# Reshaping a minibinder against a Myroides DUF4142 protein

Let's begin with the surface our binder covers. On the target, a DUF4142 domain-containing protein from Myroides, it is a patch of helices and neighbouring loops, where a tryptophan lies among acidic, basic and polar side chains.

Here is the target: MIFLALIIALAAIACKERPTAKDPEKMAKDQNKANLDHTNYSQGNYHREDSKQGMNQNNHNDKKYADIIVDVISDQLYEIELAKTGKTRANSLRVREFATELEKHHTKRLQQLNALAGQFNYAIPRNLSDSQWKDIQDIESTNSKKFDKKWIDEVISAHNKAVDILIKGIDKTDHINIKNELNNTLQEVRSHLESANYIKNNIINK

And here is the starting 82-residue minibinder: NLLREQAAAQLEEYALFQAMVHRNDIGSEAEQKRANKLFTRLRRALVRYQVSGSEADRQELQEAMRVLKVFQERILAEAARQ

This is the structural model for those sequences.
């Protein structure tokens, strides 16, 4: 009976590797590198016709621009999931309101960054890494009495890391639309940091 | 996709339950910690399935949904007896 062989073949196909689960950031960077390397190889022969037909870009877009956008998107994905933990678990109403604001702002920012990446046909992460999900689980597992302090400290830490990513990205990009988006993101992240420090010092640590 | 909608609805329902549990200090600290791990498991499973669409991720999503619901029902039953 060949039905068993078909089931085994379908199971083998269904078991085909779907490597988005472990490190989506690295996967996106590897895909962008492969795409750019393929374009550079093809150009050695005569492969420029698509750059004439609309979207401005041949695949000469610099790997550094792709890496910058991927890093920022990965951070925004994490910031959204972190914000969701505060919405459900924070004891203070003011902390829950701030978490709601963060989710809204980072969701809108992620949409803008995704659109920017789409203009360049860059691969992007669409999920957190396993390490980032572990960090979310650790926050979610914090006991009720300690939650607000642990959460606000993590928000501040994550936003400080975002500032570092954004400053380095702004310094490395010559593309005006990318630079402008990164600067807008940096302004928003700095505003969130100011609010987070106020909440830490005046609401949580009072 | 119906499974994705069901999982999203369960997450919303559980978020309200979780706020009630923590506000009223229902369950032991160990039970609350386990509940939070199961909640995170479901969130992760939903996002993974949304991205991959794979049968393995579908099965994990269904299992994460089942385990969280069983745990929630047990906590509610324990609270009702106290």
């Amino acid at each position: 009976m060949i039905f068993l062989a078909l089931i085994i073949a379908l199971a083998a196909i269904a078991c085909k590797e779907r490597p988005t689960a472990k490190d989506p950031e690295k996967m996106a960077k590897d895909q962008n590198k492969a795409n750019l390397d393929h374009t550079n190889y093809s150009q050695g022969n005569y492969h420029r016709e698509d750059s004439k037909q609309g979207m401005n870009q041949n695949n000469h877009n610099d790997k550094k621009y792709a890496d910058i956008i991927v890093d920022v998107i990965s951070d925004q994905l994490y910031e959204i999931e972190l914000a969701k933990t505060g919405k459900t678990r924070a004891n203070s109403l003011r902390v829950r309101e701030f978490a709601t604001e963060l989710e809204k702002h980072h969701t809108k920012r992620l949409q803008q960054l995704n659109a920017l990446a789409g203009q360049f046909n860059y691969a992007i992460p669409r999920n957190l890494s396993d390490s980032q999900w572990k960090d979310i689980q650790d926050i979610e597992s914090t006991n009720s009495k300690k939650f607000d302090k642990k959460w606000i400290d993590e928000v501040i830490s994550a936003h400080n890391k975002a500032v570092d990513i954004l400053i380095k990205g702004i310094d490395k990009t010559d593309h005006i639309n990318i630079k402008n988006e990164l600067n807008n993101t940096l302004q928003e992240v700095r505003s969130h940091l100011e609010s987070a420090n106020y909440i830490k010092n005046n609401i949580i640590n009072k | 996709n119906l499974l994705r909608e069901q999982a999203a609805a369960q997450l919303e329902e559980y978020a309200l339950f979780q706020a009630m549990v923590h506000r009223n200090d229902i369950g032991s600290e160990a039970e609350q910690k386990r509940a939070n791990k199961l909640f995170t498991r479901l969130r992760r499973a939903l996002v993974r399935y949304q991205v991959s669409g794979s049968e393995a991720d579908r099965q994990e999503l269904q299992e994460a949904m089942r385990v969280l619901k069983v745990f929630q029902e047990r906590i509610l039953a324990e609270a009702a007896r106290q």

The binder's first helix meets target T88 and R89, while its second runs from target E140 past W133 to R126. Every structure and outcome here is a computer prediction, with no experiment behind it. We compare each variant with the incumbent, the best design so far.

## N36→H and R43→F

We start with N36→H and R43→F in the second helix, a large predicted loss. In the incumbent, N36 hydrogen-bonds to the backbone of target E140, while R43 forms salt bridges with target E81 and E140. The variant cannot be placed reliably on the target. Phenylalanine cannot pair with those acids, but either substitution could be responsible.

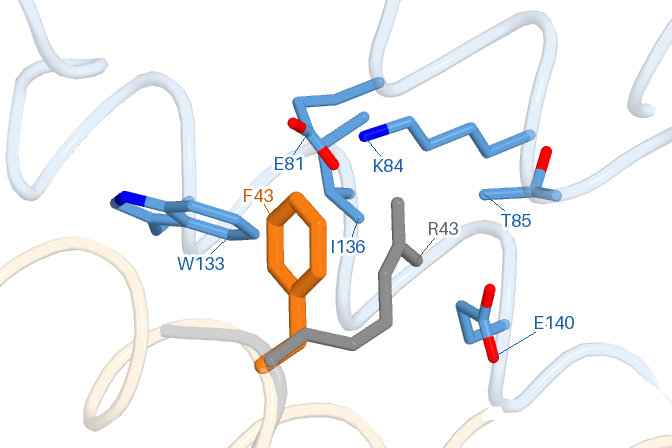
R43→F overlaid on the incumbent's pose near target E81, W133 and E140, with the old side chain gray, the new orange and target residues blue. In every panel, a dashed line is a polar contact in that particular model; the text follows the consensus of the predictions, so the two can differ.

## Q18→S

Q18→S, in the first helix, leaves the prediction essentially level. Glutamine rests against target R89, whereas the shorter serine only grazes it and T88. That packing seems dispensable, and the incumbent stays.

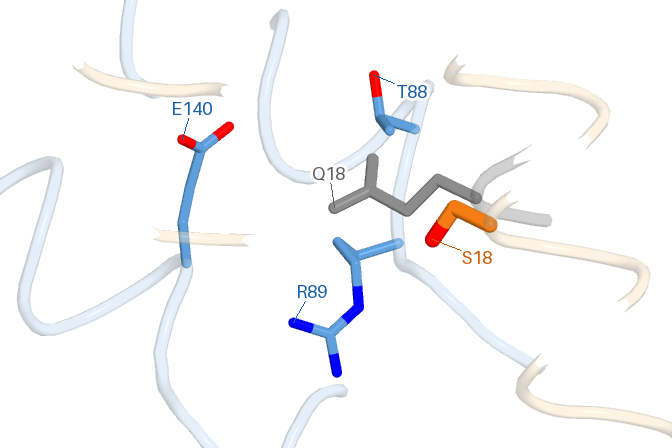
Q18→S beside target T88, R89 and E140.

## R44→W and V47→N

Pairing R44→W with V47→N brings a large predicted loss. Both original residues lie against target W133, and V47 also meets target N127. The variant's placement is uncertain; a bulky ring, a polar amide or both may disrupt the packing around the tryptophan.

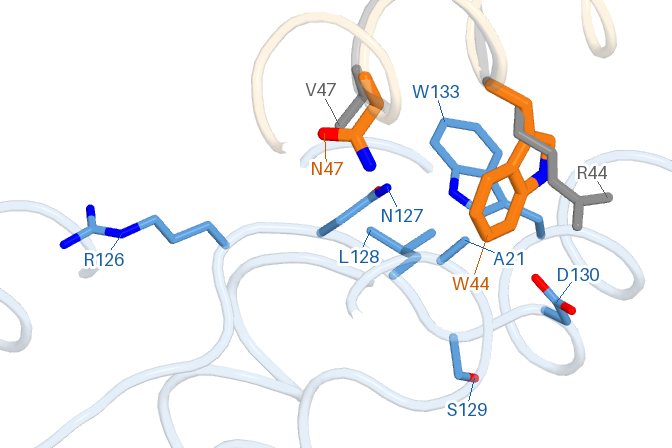
R44→W and V47→N overlaid on the incumbent's pose near target N127, D130 and W133.

## N36→E and T40→W

With N36→E and T40→W, we see a steep predicted loss. N36 normally contacts target E140, and T40 sits against target Q137. No dependable arrangement emerges, so repulsion between glutamates and crowding by tryptophan are both only possibilities.

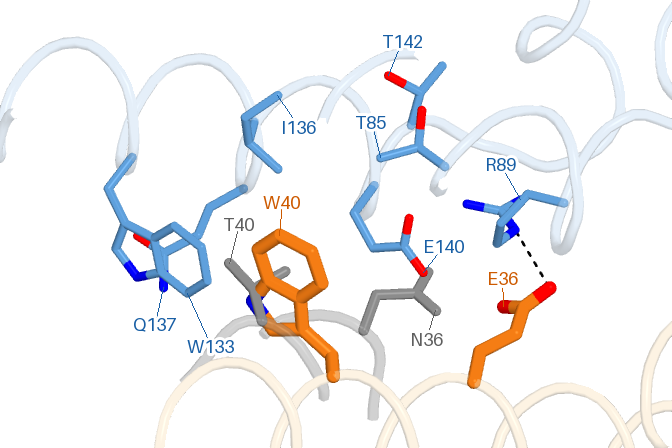
N36→E and T40→W near target W133, Q137 and E140.

## N36→R and F39→L

N36→R together with F39→L produces a large predicted loss. Both positions touch target E140 in the incumbent, but their new contacts are unresolved. Offering that acid a positive charge is evidently not enough in this combination.

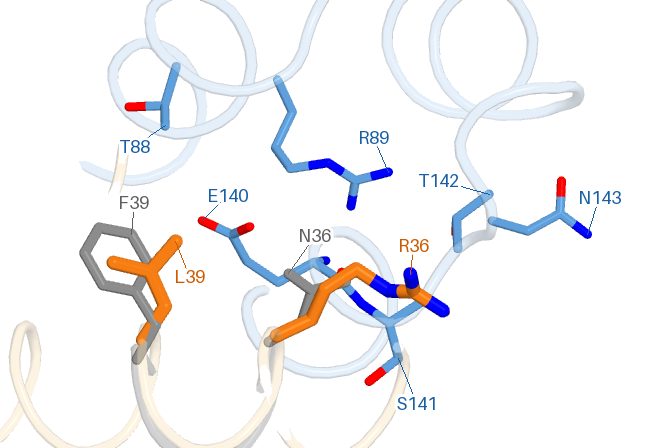
N36→R and F39→L near target R89, E140 and S141.

## R44→L

A large predicted loss follows from R44→L alone. Arginine lies against target W133, and with leucine the binder has no trustworthy placement. Perhaps the aromatic ring favors a long, positive neighbour over a merely hydrophobic one.

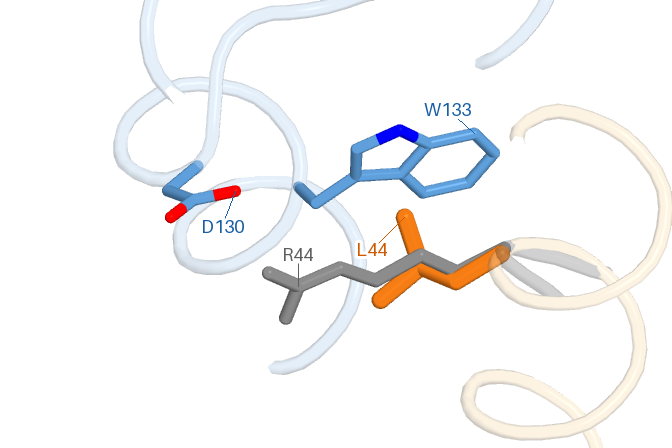
R44→L overlaid on the incumbent's pose beside target D130 and W133.

## K33→Q

K33→Q makes no appreciable predicted difference. Lysine skims target S141; glutamine skims S141 and N143, and binder E29 gains contact with target N143. This second-helix position looks peripheral, and we keep lysine.

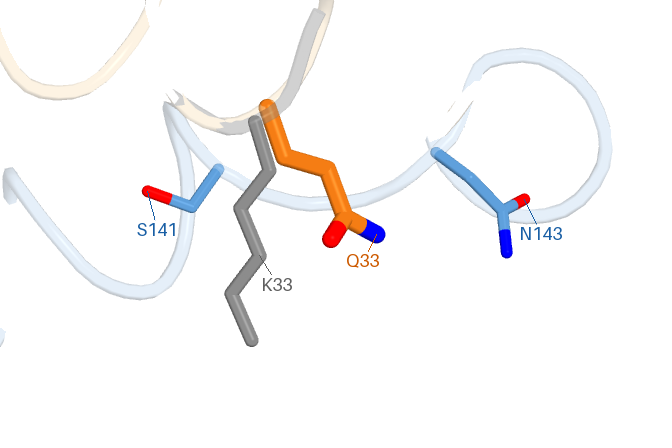
K33→Q beside target S141 and N143.

## R43→W

For R43→W, the predicted loss is large. Besides its salt bridges, arginine hydrogen-bonds to the backbone of target E81 and leans on target W133. Tryptophan leaves the complex poorly defined. As with the phenylalanine-containing variant, an uncharged ring seems ill suited to a place between acids.

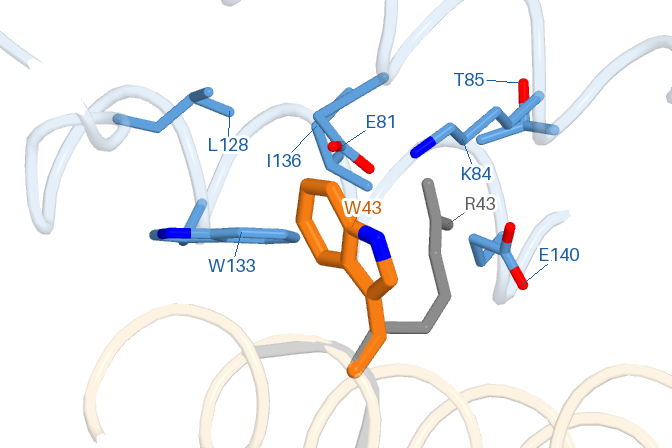
R43→W overlaid on the incumbent's pose among target E81, W133 and E140.

## R44→E

Reversing a charge with R44→E causes a heavy predicted loss. We have no reliable new contacts to inspect, but glutamate removes the cation beside target W133 and may also repel nearby target D130.

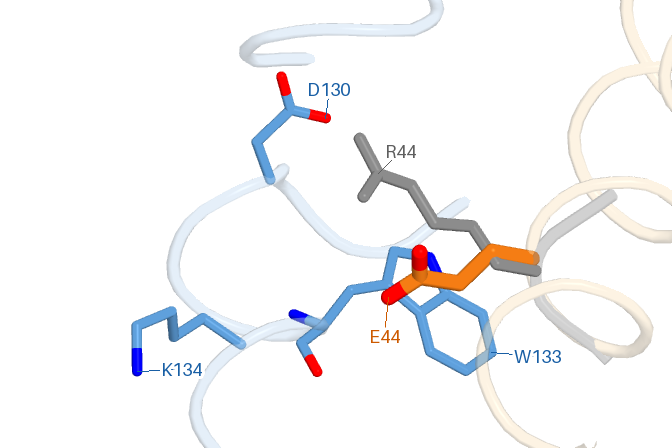
R44→E overlaid on the incumbent's pose near target D130, W133 and K134.

## R48→K

R48→K comes out about even in the prediction. Arginine's salt bridge to target D130 gives way to glancing contacts with target T20 and N127, suggesting that this bridge adds little. Our incumbent is still the starting design.

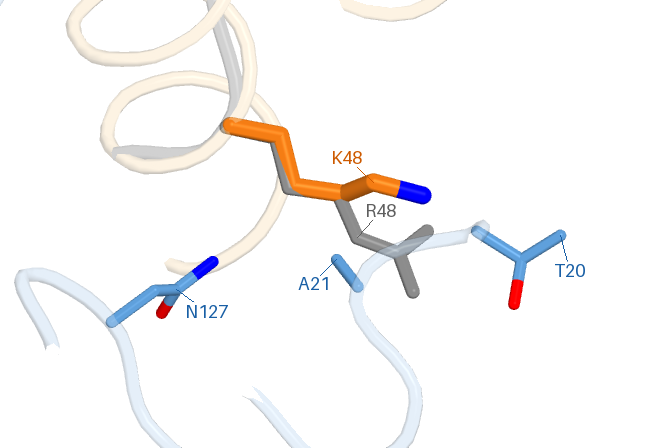
R48→K near target T20, A21 and N127, with the old binder overlaid on the new pose.

## N36→S

N36→S delivers a large predicted gain. Serine keeps the hydrogen bond to the backbone of target E140 and adds contact with target S141, while binder R43 gains a hydrogen bond to target T85. A smaller polar group may let the helix settle more snugly. That fits the losses with histidine, glutamate and arginine here, although each came with another substitution. We carry S36 forward.

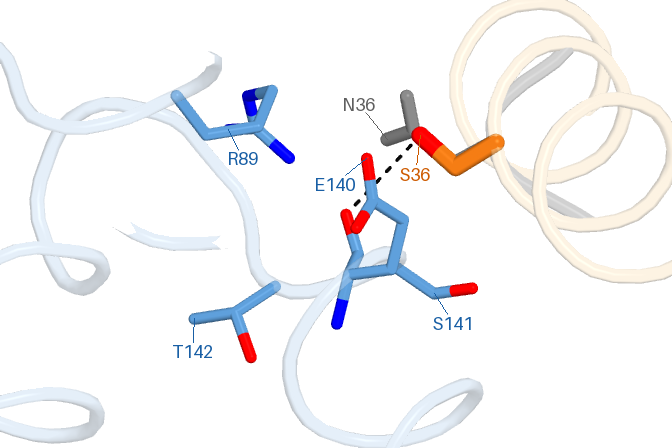
N36→S beside target E140, S141 and T142.

## T40→V

Adding T40→V yields neither a predicted gain nor a loss. Threonine contacts target Q137, and valine, similar in shape but nonpolar, also reaches target W133 and E140. Touching more residues need not improve a design, and T40 stays.

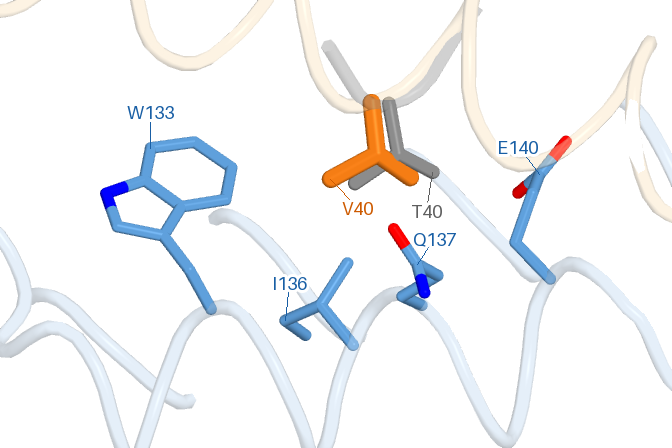
T40→V among target W133, Q137 and E140.

## A15→I and R44→K

Combining A15→I and R44→K gives a predicted loss. Isoleucine presses on target T88, which alanine only brushes in the incumbent. Lysine stays against target W133 and adds a salt bridge to target D130. Elsewhere, binder F39 gains contact with target T88, but binder R23 loses its hydrogen bond to that residue's backbone. These mixed changes don't clearly explain the loss, and neither substitution is kept.

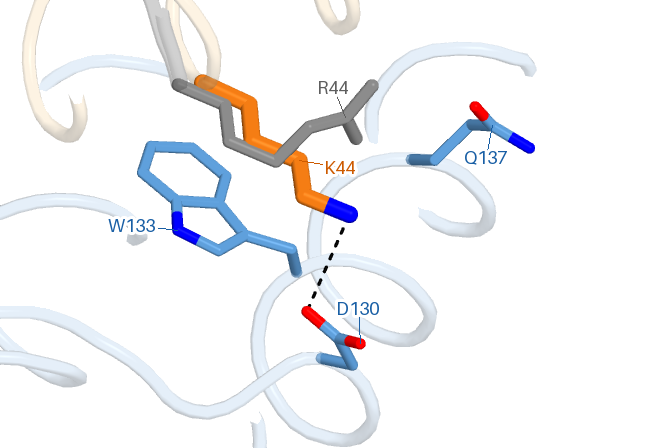
R44→K beside target D130, W133 and Q137.

## R48→D

R48→D earns a predicted gain. Arginine's contact with target T20 and salt bridge to target D130 disappear, and aspartate hydrogen-bonds to target N127. Binder R44 now pairs with target D130 instead. Since lysine also gave up the bridge without benefit, the new interactions are the likelier explanation. D48 joins S36 in the incumbent.

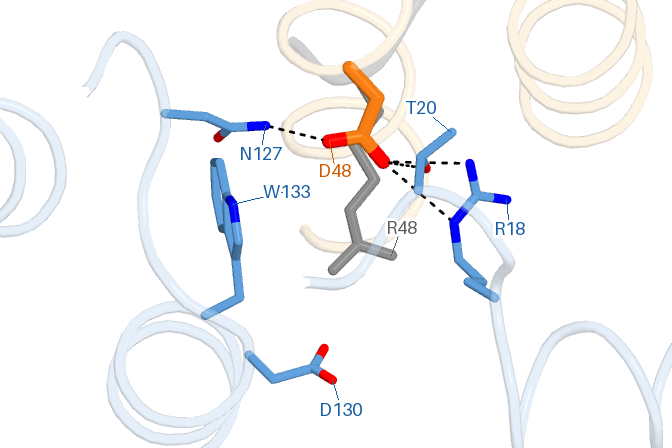
R48→D near target T20, N127 and D130.

## Q18→V and F39→K

From Q18→V with F39→K comes a predicted gain. In the incumbent, Q18 touches target R89 and hydrogen-bonds to target E140; valine scarcely reaches either. Lysine preserves phenylalanine's contact with target E140, adding a salt bridge to it and a hydrogen bond to target T88, which binder A19 now also meets.

Meanwhile, binder R43 loses its bridge to target E140 and its hydrogen bonds to target T85 and the E81 backbone, and lies against the like-charged target K84. Lysine may compensate by taking over E140, but we cannot credit either substitution alone. Both are kept.

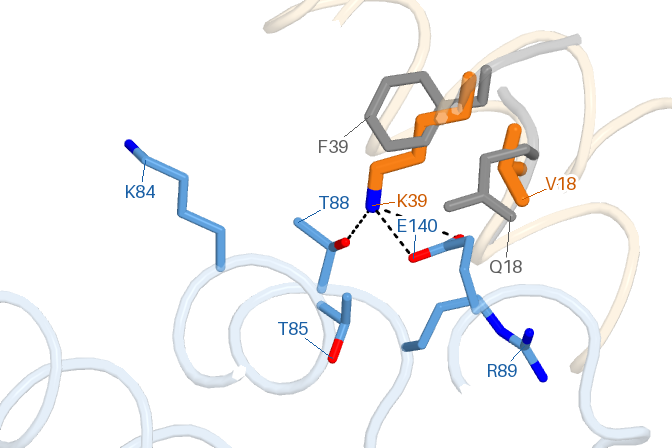
Q18→V and F39→K near target T88, R89 and E140.

## What this target wants from a binder

The best design overall carries Q18→V, N36→S, F39→K and R48→D, a large predicted gain over the start, with a confidently modelled interface.

Its sequence is: NLLREQAAAQLEEYALFVAMVHRNDIGSEAEQKRASKLKTRLRRALVDYQVSGSEADRQELQEAMRVLKVFQERILAEAARQ

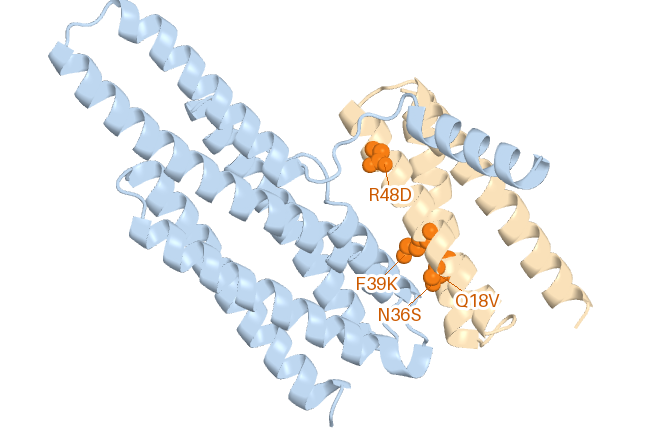
The final complex, with the target pale blue, the binder pale orange and side chains that differ from the start as orange spheres.

So what do we take away? The binder's second helix carries most of the interface. Near target E140, the predictions favor a small hydrogen-bonding residue at binder position 36, and lysine at 39 when accompanied by valine at 18. Around target W133, they favor keeping binder R43 and R44, which combine packing with salt bridges to target E81 and D130 respectively, alongside the nonpolar binder V47. Aspartate at binder position 48 suits target N127. On the first helix, A15, A19, H22 and R23 hold the target's stretch from T88 to A90.

The predictions argue against aromatic rings at binder position 43 and against leucine or glutamate at 44. Larger residues at 36, tryptophan at 40 and asparagine at 47 are also suspect, though seen only in pairs. Overall, they favor side chains whose size and charge fit their neighbours, since extra contacts alone bring no dependable gain.